The target is a DNA-binding helix-turn-helix protein from Leptospira santarosai, or possibly one domain of it.

Target sequence: MKKIYDRLNWIENHFNLTTEKISDIIRCRRNQYSKYKRGEVNIPEFRLQYLEAELGVRAEWVQFGKEPVMVNQDEKLKSLNESSKLLKKLHEYGVLNHFEKLPENPSERKKRALVDFLDLLSQEDI

Starting minibinder: SLLERLQKAKKDLEDEVDKYWAIVEEKGKAVKEAKENGAEEEVIERLKAEHYAFQNLYLALYDKLLVVKKLIEEEKAALAN

Co-folded model of the target and the binder:
């Protein structure tokens, strides 16, 4: 599959998705999806992350054609084991004490605000 | 009817989603232009933060649109029974 068009077609057929459904997975309108599929505009990384999260297809395969196509169970198990590595990273960034100060039983508003801020910080620079 | 109200909410959300995507694109372009023009790092970081804030707002609006679309499907199914 040489082009992003061929890889997105494969995804649509493999998962039996309409263009509307795959567009909604990546949170874009159908006309925008069509531009990505034709290669007129580069698809942003955050949209590829939605494909990976929802369907298990690797963002690197969609964007560049780099095998493997699918995220595997070993990668999922490795992610579960990364919890201890996450604490180590928080320690290295010097924020463990800040997280320990967070109150127990946070409201949904506070949970959403923290998730949104961390998502913002985790996105690649443009 | 409930279905008519849901369909109006869907249209309103589609319009807002389109509006904020245009803002996201504008802010992304502002970051690119600031880098190309050699702007100060502080200015570039402020523009990046603004760009990502609008991207998150856009995504929150899109998620609301998806909820409304699901409610429309459920209401159509209920009316068909």
């Amino acid at each position: 599959m040489k082009k992003i068009y061929d890889r997105l077609n494969w995804i649509e057929n493999h998962f039996n998705l309409t263009t509307e459904k795959i567009s909604d997975i990546i949170r874009c309108r159908r006309n925008q999806y069509s531009k990505y599929k034709r290669g007129e505009v580069n698809i942003p990384e955050f949209r590829l992350q939605y494909l990976e999260a929802e369907l298990g297809v690797r963002a690197e395969w969609v964007q560049f054609g780099k095998e493997p196509v699918m995220v595997n169970q070993d990668e999922k198990l490795k992610s579960l084991n990364e919890s201890s590595k996450l604490l180590k990273k928080l320690h290295e960034y010097g924020v463990l004490n800040h997280f320990e100060k967070l109150p127990e039983n946070p409201s949904e508003r506070k949970k959403r605000a923290l998730v949104d801020f961390l998502d913002l910080l985790s996105q690649e620079d443009i | 009817s409930l279905l008519e109200r849901l369909q109006k909410a869907k249209k309103d959300l589609e319009d807002e989603v389109d509006k904020y995507w245009a803002i996201v694109e504008e802010k992304g372009k502002a970051v690119k232009e600031a880098k190309e023009n050699g702007a100060e790092e502080e200015v570039i970081e402020r523009l990046k933060a603004e760009h990502y804030a609008f991207q998150n707002l856009y995504l929150a609006l899109y998620d609301k649109l998806l909820v409304v679309k699901k409610l429309i499907e459920e209401e159509k199914a209920a009316l068909a029974n």

None of these binders has been made or tested, so every structure and binding effect here is a prediction.

## Leu59

What does L59A do to the starting design, our first parent? The binder's Leu59 rests against the target's Arg27, Phe46 and Tyr50. The variant scores below the parent. Ala59 reaches only Tyr50, and the binder shifts: its Tyr58 settles against Phe46 and Arg47, while Tyr62 loses a hydrogen bond to the target's Asp24 and Leu66 leaves Arg27. Alanine is probably too small to fill this largely aromatic patch.

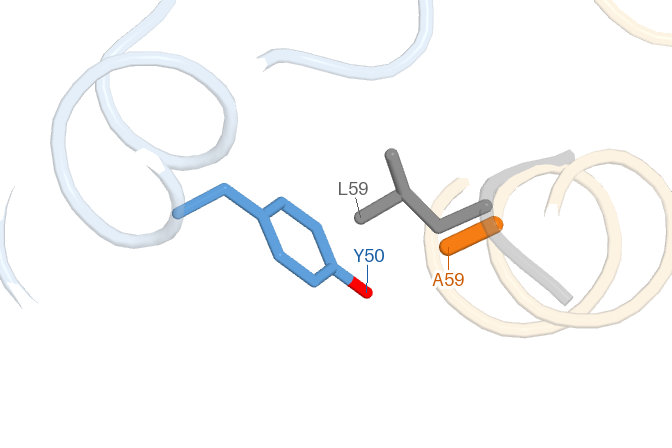
L59A near Tyr50, with the old side chain gray, the new one orange and the target's residues blue. Dashes in these pictures mark polar contacts in a single prediction; the description keeps to bonds found in a majority of the models.

## Glu14

How does E14K fare? The binder's Glu14 lies against the target's Arg29. This swap is predicted to diminish binding sharply, and no reliable pose emerges. Lysine brings a positive charge close to the arginine, so repulsion is a likely cause.

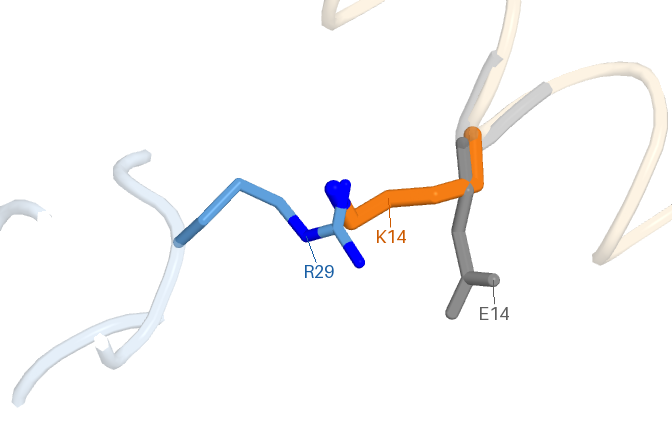
E14K near Arg29, overlaid on the parent's pose.

## Tyr62

What follows from Y62V? The binder's Tyr62 touches the target's Asp24, Arg27 and Cys28, and hydrogen-bonds to Asp24 and the Cys28 backbone. The variant comes out far behind in the prediction, with no dependable placement on the target. Valine has neither the ring's reach nor its hydroxyl, so it presumably gives up packing and hydrogen bonding together.

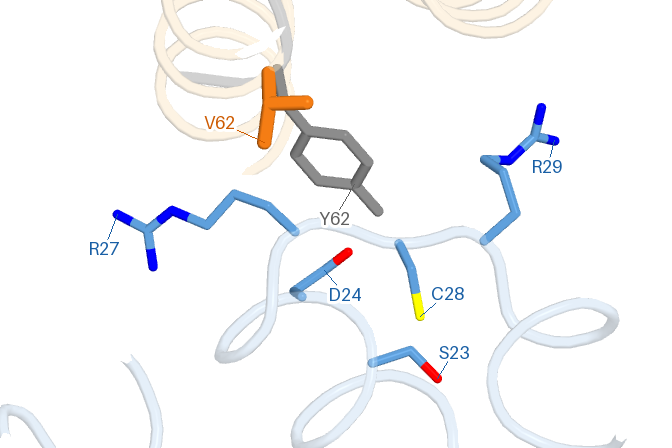
Y62V near Asp24, Arg27 and Cys28, overlaid on the parent's pose.

## Glu14, Tyr58 and Asp63

What happens with E14W, Y58F and D63Q together? The binder's Glu14 touches Arg29, Tyr58 hydrogen-bonds to Arg47 and the Arg27 backbone, and Asp63 forms a salt bridge with Arg27. The variant greatly underperforms in silico, and its pose is uncertain. Each swap removes a charge or hydroxyl facing a target arginine, but their effects cannot be separated.

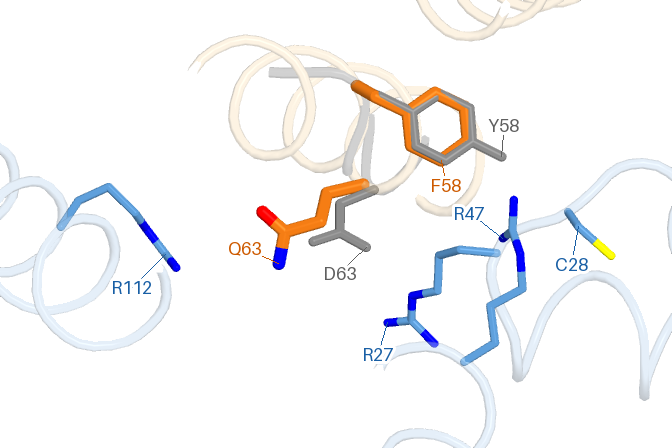
D63Q and Y58F near Arg27 and Arg47, overlaid on the parent's pose.

## Gln55, Tyr58 and Tyr62

And Q55E, Y58K and Y62F? The binder's Gln55 leans on the target's Phe46, while its two tyrosines hydrogen-bond along the stretch from Asp24 to Cys28 and to Arg47. The set is predicted to be strongly deleterious, and no trustworthy complex forms. Losing both hydroxyls, placing lysine among arginines and putting a charge against Phe46 could all contribute.

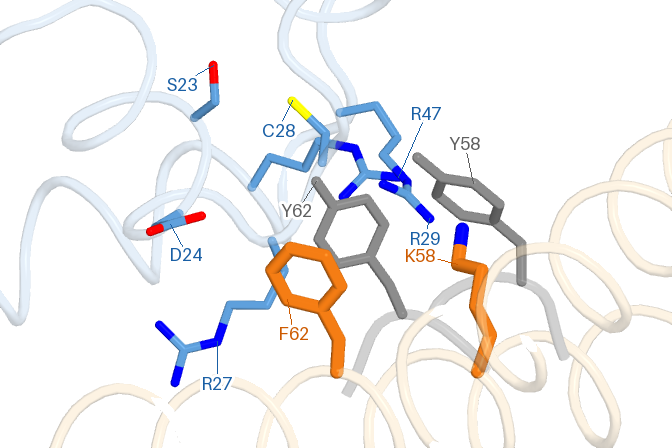
Y62F and Y58K near Asp24, Arg27, Cys28 and Arg47.

## Lys48, Tyr62 and Asp63

What comes of K48I, Y62P and D63L? The binder's Lys48 has no lasting target contact, Tyr62 sits against Asp24, Arg27 and Cys28, and Asp63 pairs with Arg27. This variant scores far below the parent and cannot be placed reliably. Proline removes the ring and may distort the second helix, and leucine cannot form a salt bridge; either might be enough.

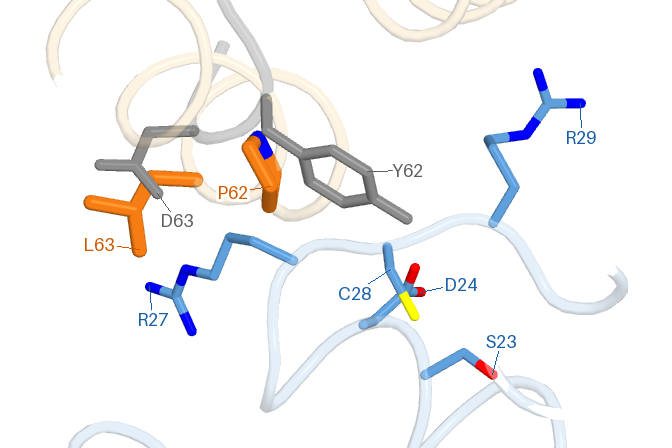
Y62P and D63L near Asp24, Arg27 and Cys28, overlaid on the parent's pose.

## Lys35

What is the effect of K35I? Lys35, in the binder's first helix, makes no steady contact with the target. The swap is predicted to be neutral, so the parent stays. Ile35 also remains clear of the target, which probably explains why the change matters little.

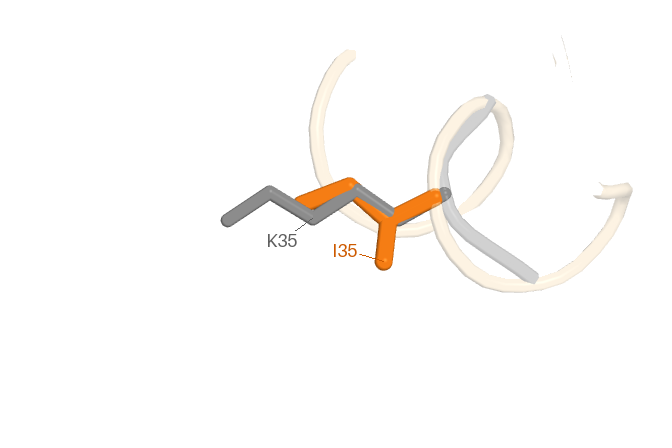
K35I, with no target residue close enough to show.

## Glu14, Asp18 and Tyr58

How do E14Q, D18N and Y58F play out? The binder's Glu14 and Asp18 meet the target's Arg29, Asp18 through a salt bridge, and Tyr58 hydrogen-bonds to Arg27 and Arg47. The variant falls far behind in the prediction and lacks a convincing pose. All three swaps roughly preserve shape, which suggests that the lost charges, the lost hydroxyl or both are what count.

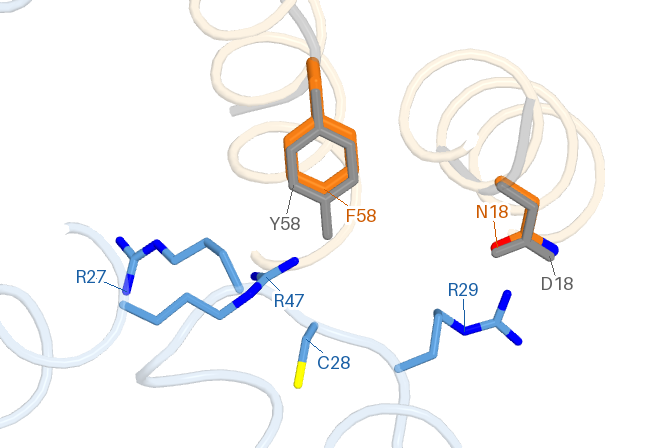
Y58F and D18N near Arg27, Arg29 and Arg47, overlaid on the parent's pose.

## Arg5

What about R5E? Arg5 sits near the start of the binder's first helix, without any regular target contact. The swap is predicted to boost binding, and this variant becomes the parent. Glu5 does not engage the target either, so contacts do not explain the gain. A more negative binder may suit this arginine-rich site, and glutamate often stabilizes the beginning of a helix.

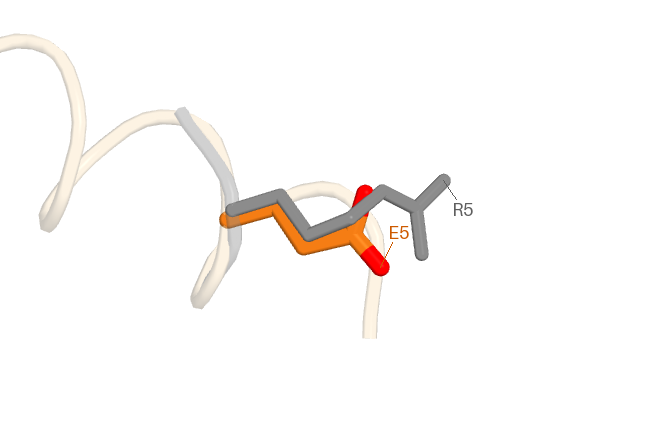
R5E, with no target residue near enough to draw.

## Glu40

Where does E40D leave the design? Glu40 lies in the loop between the binder's helices and has no persistent target contact. The variant scores about level with the parent and is not carried forward. Asp40 keeps the charge and likewise stays off the target, so the shorter side chain seems to change little.

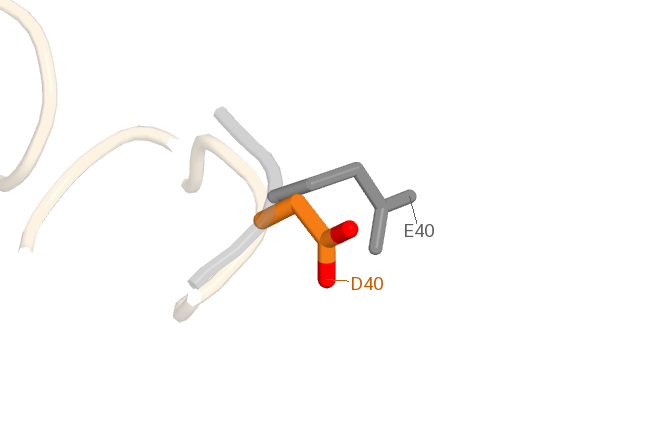
E40D, with no target residue in range.

## Val17, Asp18 and Glu25

What do V17Q, D18E and E25Q do? In the binder's first helix, Val17 grazes the target's Arg29, Asp18 forms a salt bridge with it, and Glu25 has no steady partner. Together they are predicted to diminish binding greatly, leaving the pose unresolved. Position 18 keeps its charge, so longer side chains may fit poorly around Arg29, though losing Glu25's charge could also matter.

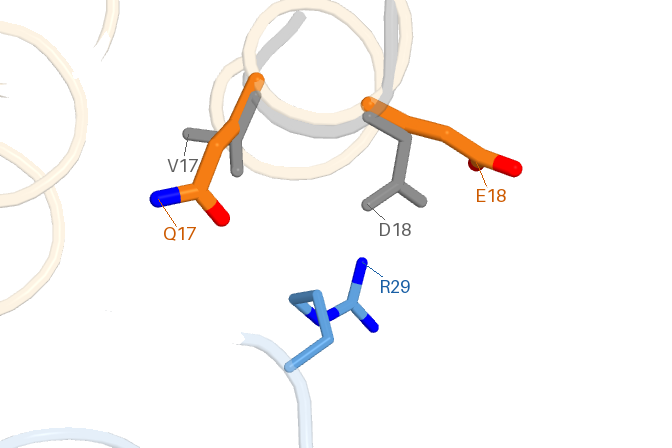
D18E and V17Q near Arg29, overlaid on the parent's pose.

## His51, Leu57 and Lys70

What results from H51K, L57E and K70E? All three positions are in the binder's second helix, and none consistently touches the target. The variant outperforms the parent in silico and replaces it, keeping R5E. The new side chains also stay off the target, but the binder's Tyr62 gives up Asp24 and gains a hydrogen bond to the Arg29 backbone. That adjustment or the more negative net charge may help; no single swap can be credited.

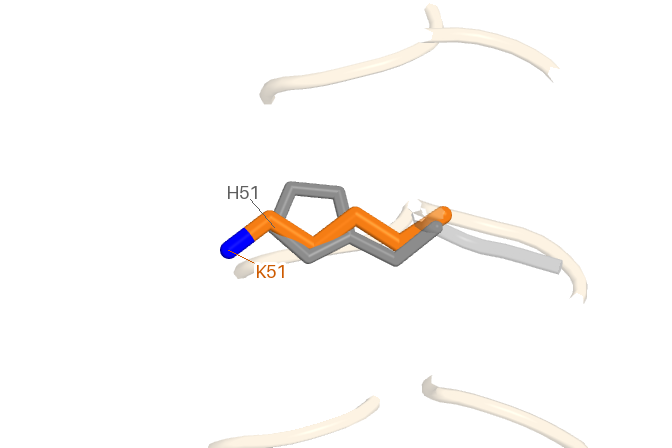
H51K, with no target residue close enough to appear.

## Glu41, Glu45 and Leu66

How do E41K, E45I and L66A compare? In the current parent, the binder's Glu41 touches the target's Glu108, Glu45 brushes Pro106, and Leu66 rests on Asp24 and Arg27. The variant comes out behind in the prediction. None of the new residues holds a contact, and the binder's Asp63 loses its salt bridge to Arg27, although Trp21 picks up the target's Pro44. Weaker support around Arg27 is a plausible cause, but L66A is not tried alone.

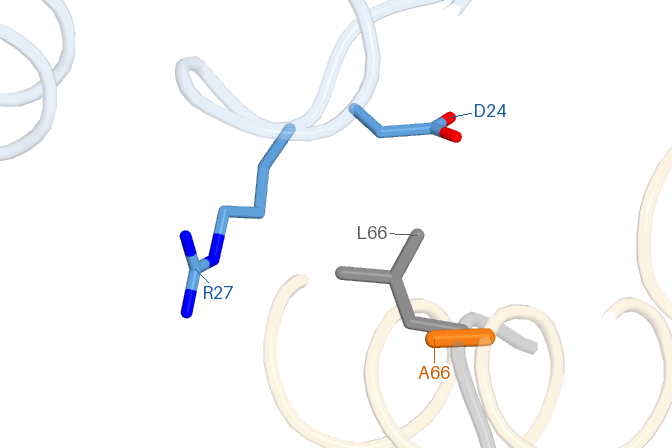
L66A near Asp24 and Arg27.

## Glu45, Tyr58 and Tyr62

What happens under E45V, Y58F and Y62F? The binder's Glu45 skims Pro106, Tyr58 hydrogen-bonds to Arg27 and Arg47, and Tyr62 to the backbone of Cys28 and Arg29. The combination scores far below the parent. The binder adopts a different pose, in which none of the three new residues has a steady contact. Since phenylalanine retains the ring, the hydroxyls probably help fix the original pose, though E45V may play a part.

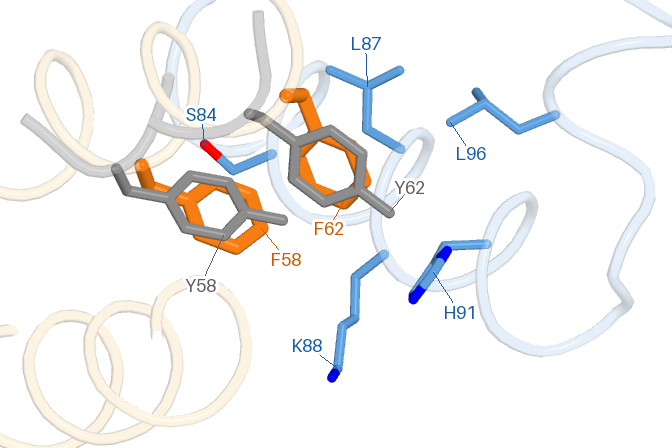
Y62F and Y58F near Ser84, Leu87, Lys88, His91 and Leu96, with the parent overlaid on the variant's pose.

## Val17, Tyr58 and Leu59

What do V17I, Y58L and L59R bring? The binder's Val17 lightly touches Arg29, Tyr58 bonds to Arg27 and Arg47, and Leu59 nestles against Arg27, Phe46 and Tyr50. They are predicted to be highly deleterious, with no credible pose. Leu58 cannot make the tyrosine's hydrogen bonds, and Arg59 would push a positive charge into an aromatic patch beside Arg27, so both are suspects.

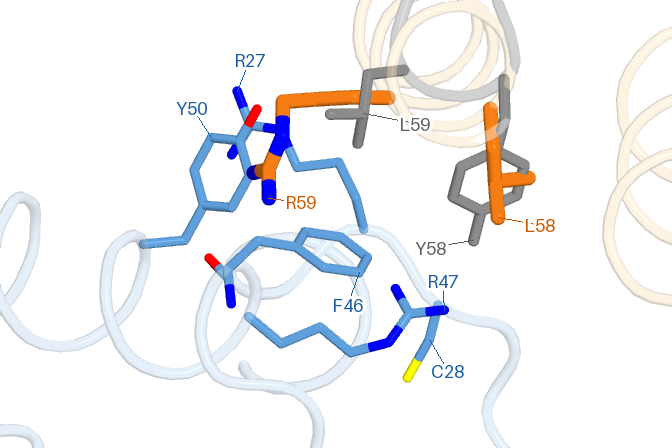
L59R and Y58L near Arg27, Phe46, Arg47 and Tyr50, overlaid on the parent's pose.

## Tyr58

How does Y58W do by itself? The binder's Tyr58 links the target's Arg27 backbone and Arg47 through hydrogen bonds. The variant underperforms by a wide margin in silico and finds no reliable position. Tryptophan is bulkier and lacks a hydroxyl able to both donate and accept, so an aromatic ring alone appears insufficient here.

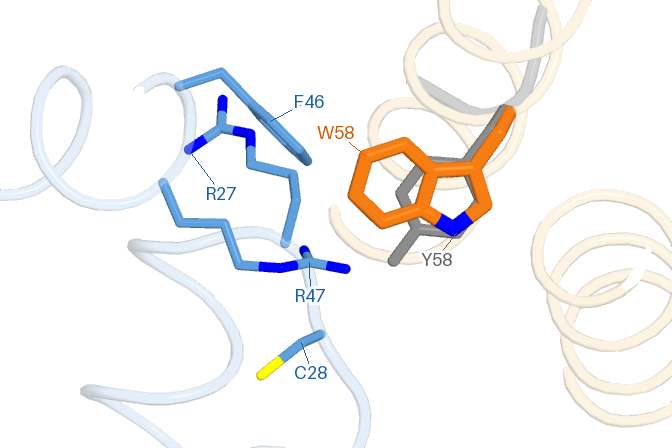
Y58W near Arg27, Phe46 and Arg47, overlaid on the parent's pose.

## Glu41, Tyr58 and Asp63

What follows E41D, Y58N and D63P? The binder's Glu41 meets Glu108, Tyr58 bonds to Arg27 and Arg47, and Asp63 pairs with Arg27. Predicted binding drops steeply, and the placement is uncertain. Asparagine is polar but probably too short to stand in for tyrosine, while proline removes the salt bridge and may kink the helix.

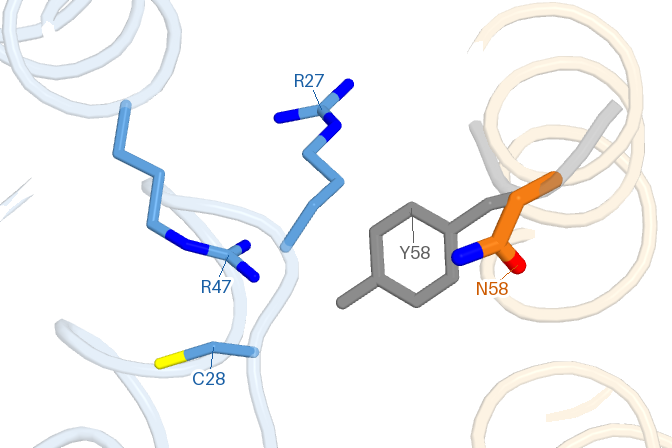
Y58N near Arg27, Cys28 and Arg47, overlaid on the parent's pose.

## Glu14, Val17 and Tyr62

What is the effect of E14R, V17L and Y62M? In this parent, the binder's Glu14 forms a salt bridge with Arg29, Val17 grazes that arginine, and Tyr62 lies along Arg27 to Arg29. The variant scores far below the parent, without a dependable pose. This fits the single swaps E14K and Y62V: position 14 again turns positive, and position 62 again loses its ring and hydroxyl.

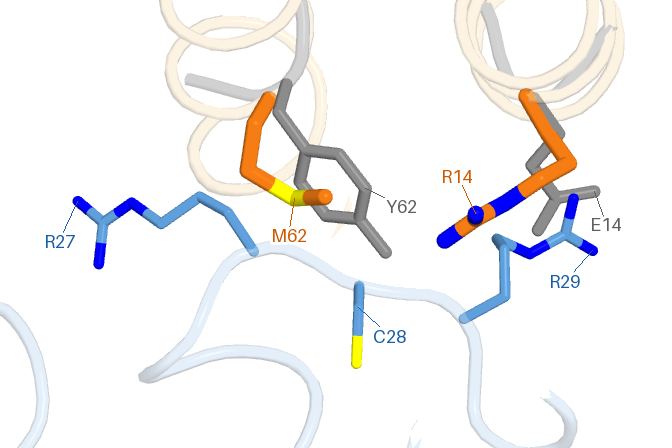
Y62M and E14R near Arg27, Cys28 and Arg29, overlaid on the parent's pose.

## The resulting design

The best design carries R5E, H51K, L57E and K70E. It scores far above the starting design, and its interface is predicted with confidence.

Final sequence: SLLEELQKAKKDLEDEVDKYWAIVEEKGKAVKEAKENGAEEEVIERLKAEKYAFQNEYLALYDKLLVVKELIEEEKAALAN

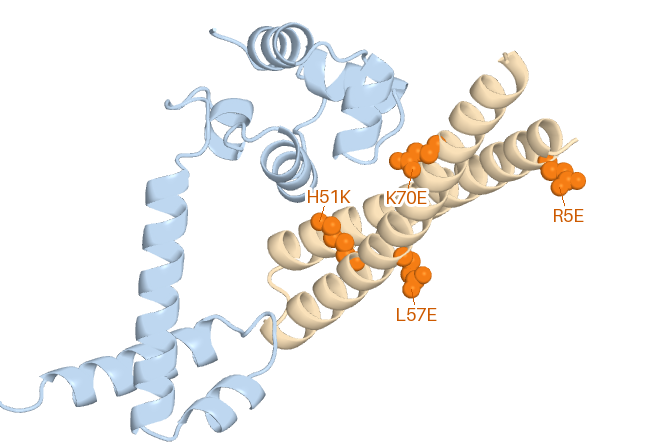
The final complex, with the target pale blue, the binder pale orange and the changed side chains as orange spheres.

## What the target wants

The predictions favor a binder that meets the target's Arg27, Arg29 and Arg47 with acids and tyrosines. On the binder, that means Glu14 and Asp18 facing Arg29, Asp63 facing Arg27, and tyrosines at 58 and 62 hydrogen-bonding to the backbone from Arg27 to Arg29, with Tyr58 also reaching Arg47. Single swaps support positions 14, 58 and 62; the case for 18 and 63 rests on contacts and combined swaps.

They also favor a sizeable hydrophobic residue like Leu59 against the target's Phe46 and Tyr50, and probably Leu66 beside Arg27. The binder's Trp21 against Phe46 and Arg47, Gln55 against Phe46, Glu41 against Glu108 and Lys69 paired with Glu20 and Asp24 complete the modelled interface, though none is varied alone.

The predictions argue against positive charge near the arginines, replacing either tyrosine, shrinking Leu59 and, less directly, prolines in the second helix. The predicted gains all come from positions outside the interface, in variants that make the binder more negative overall.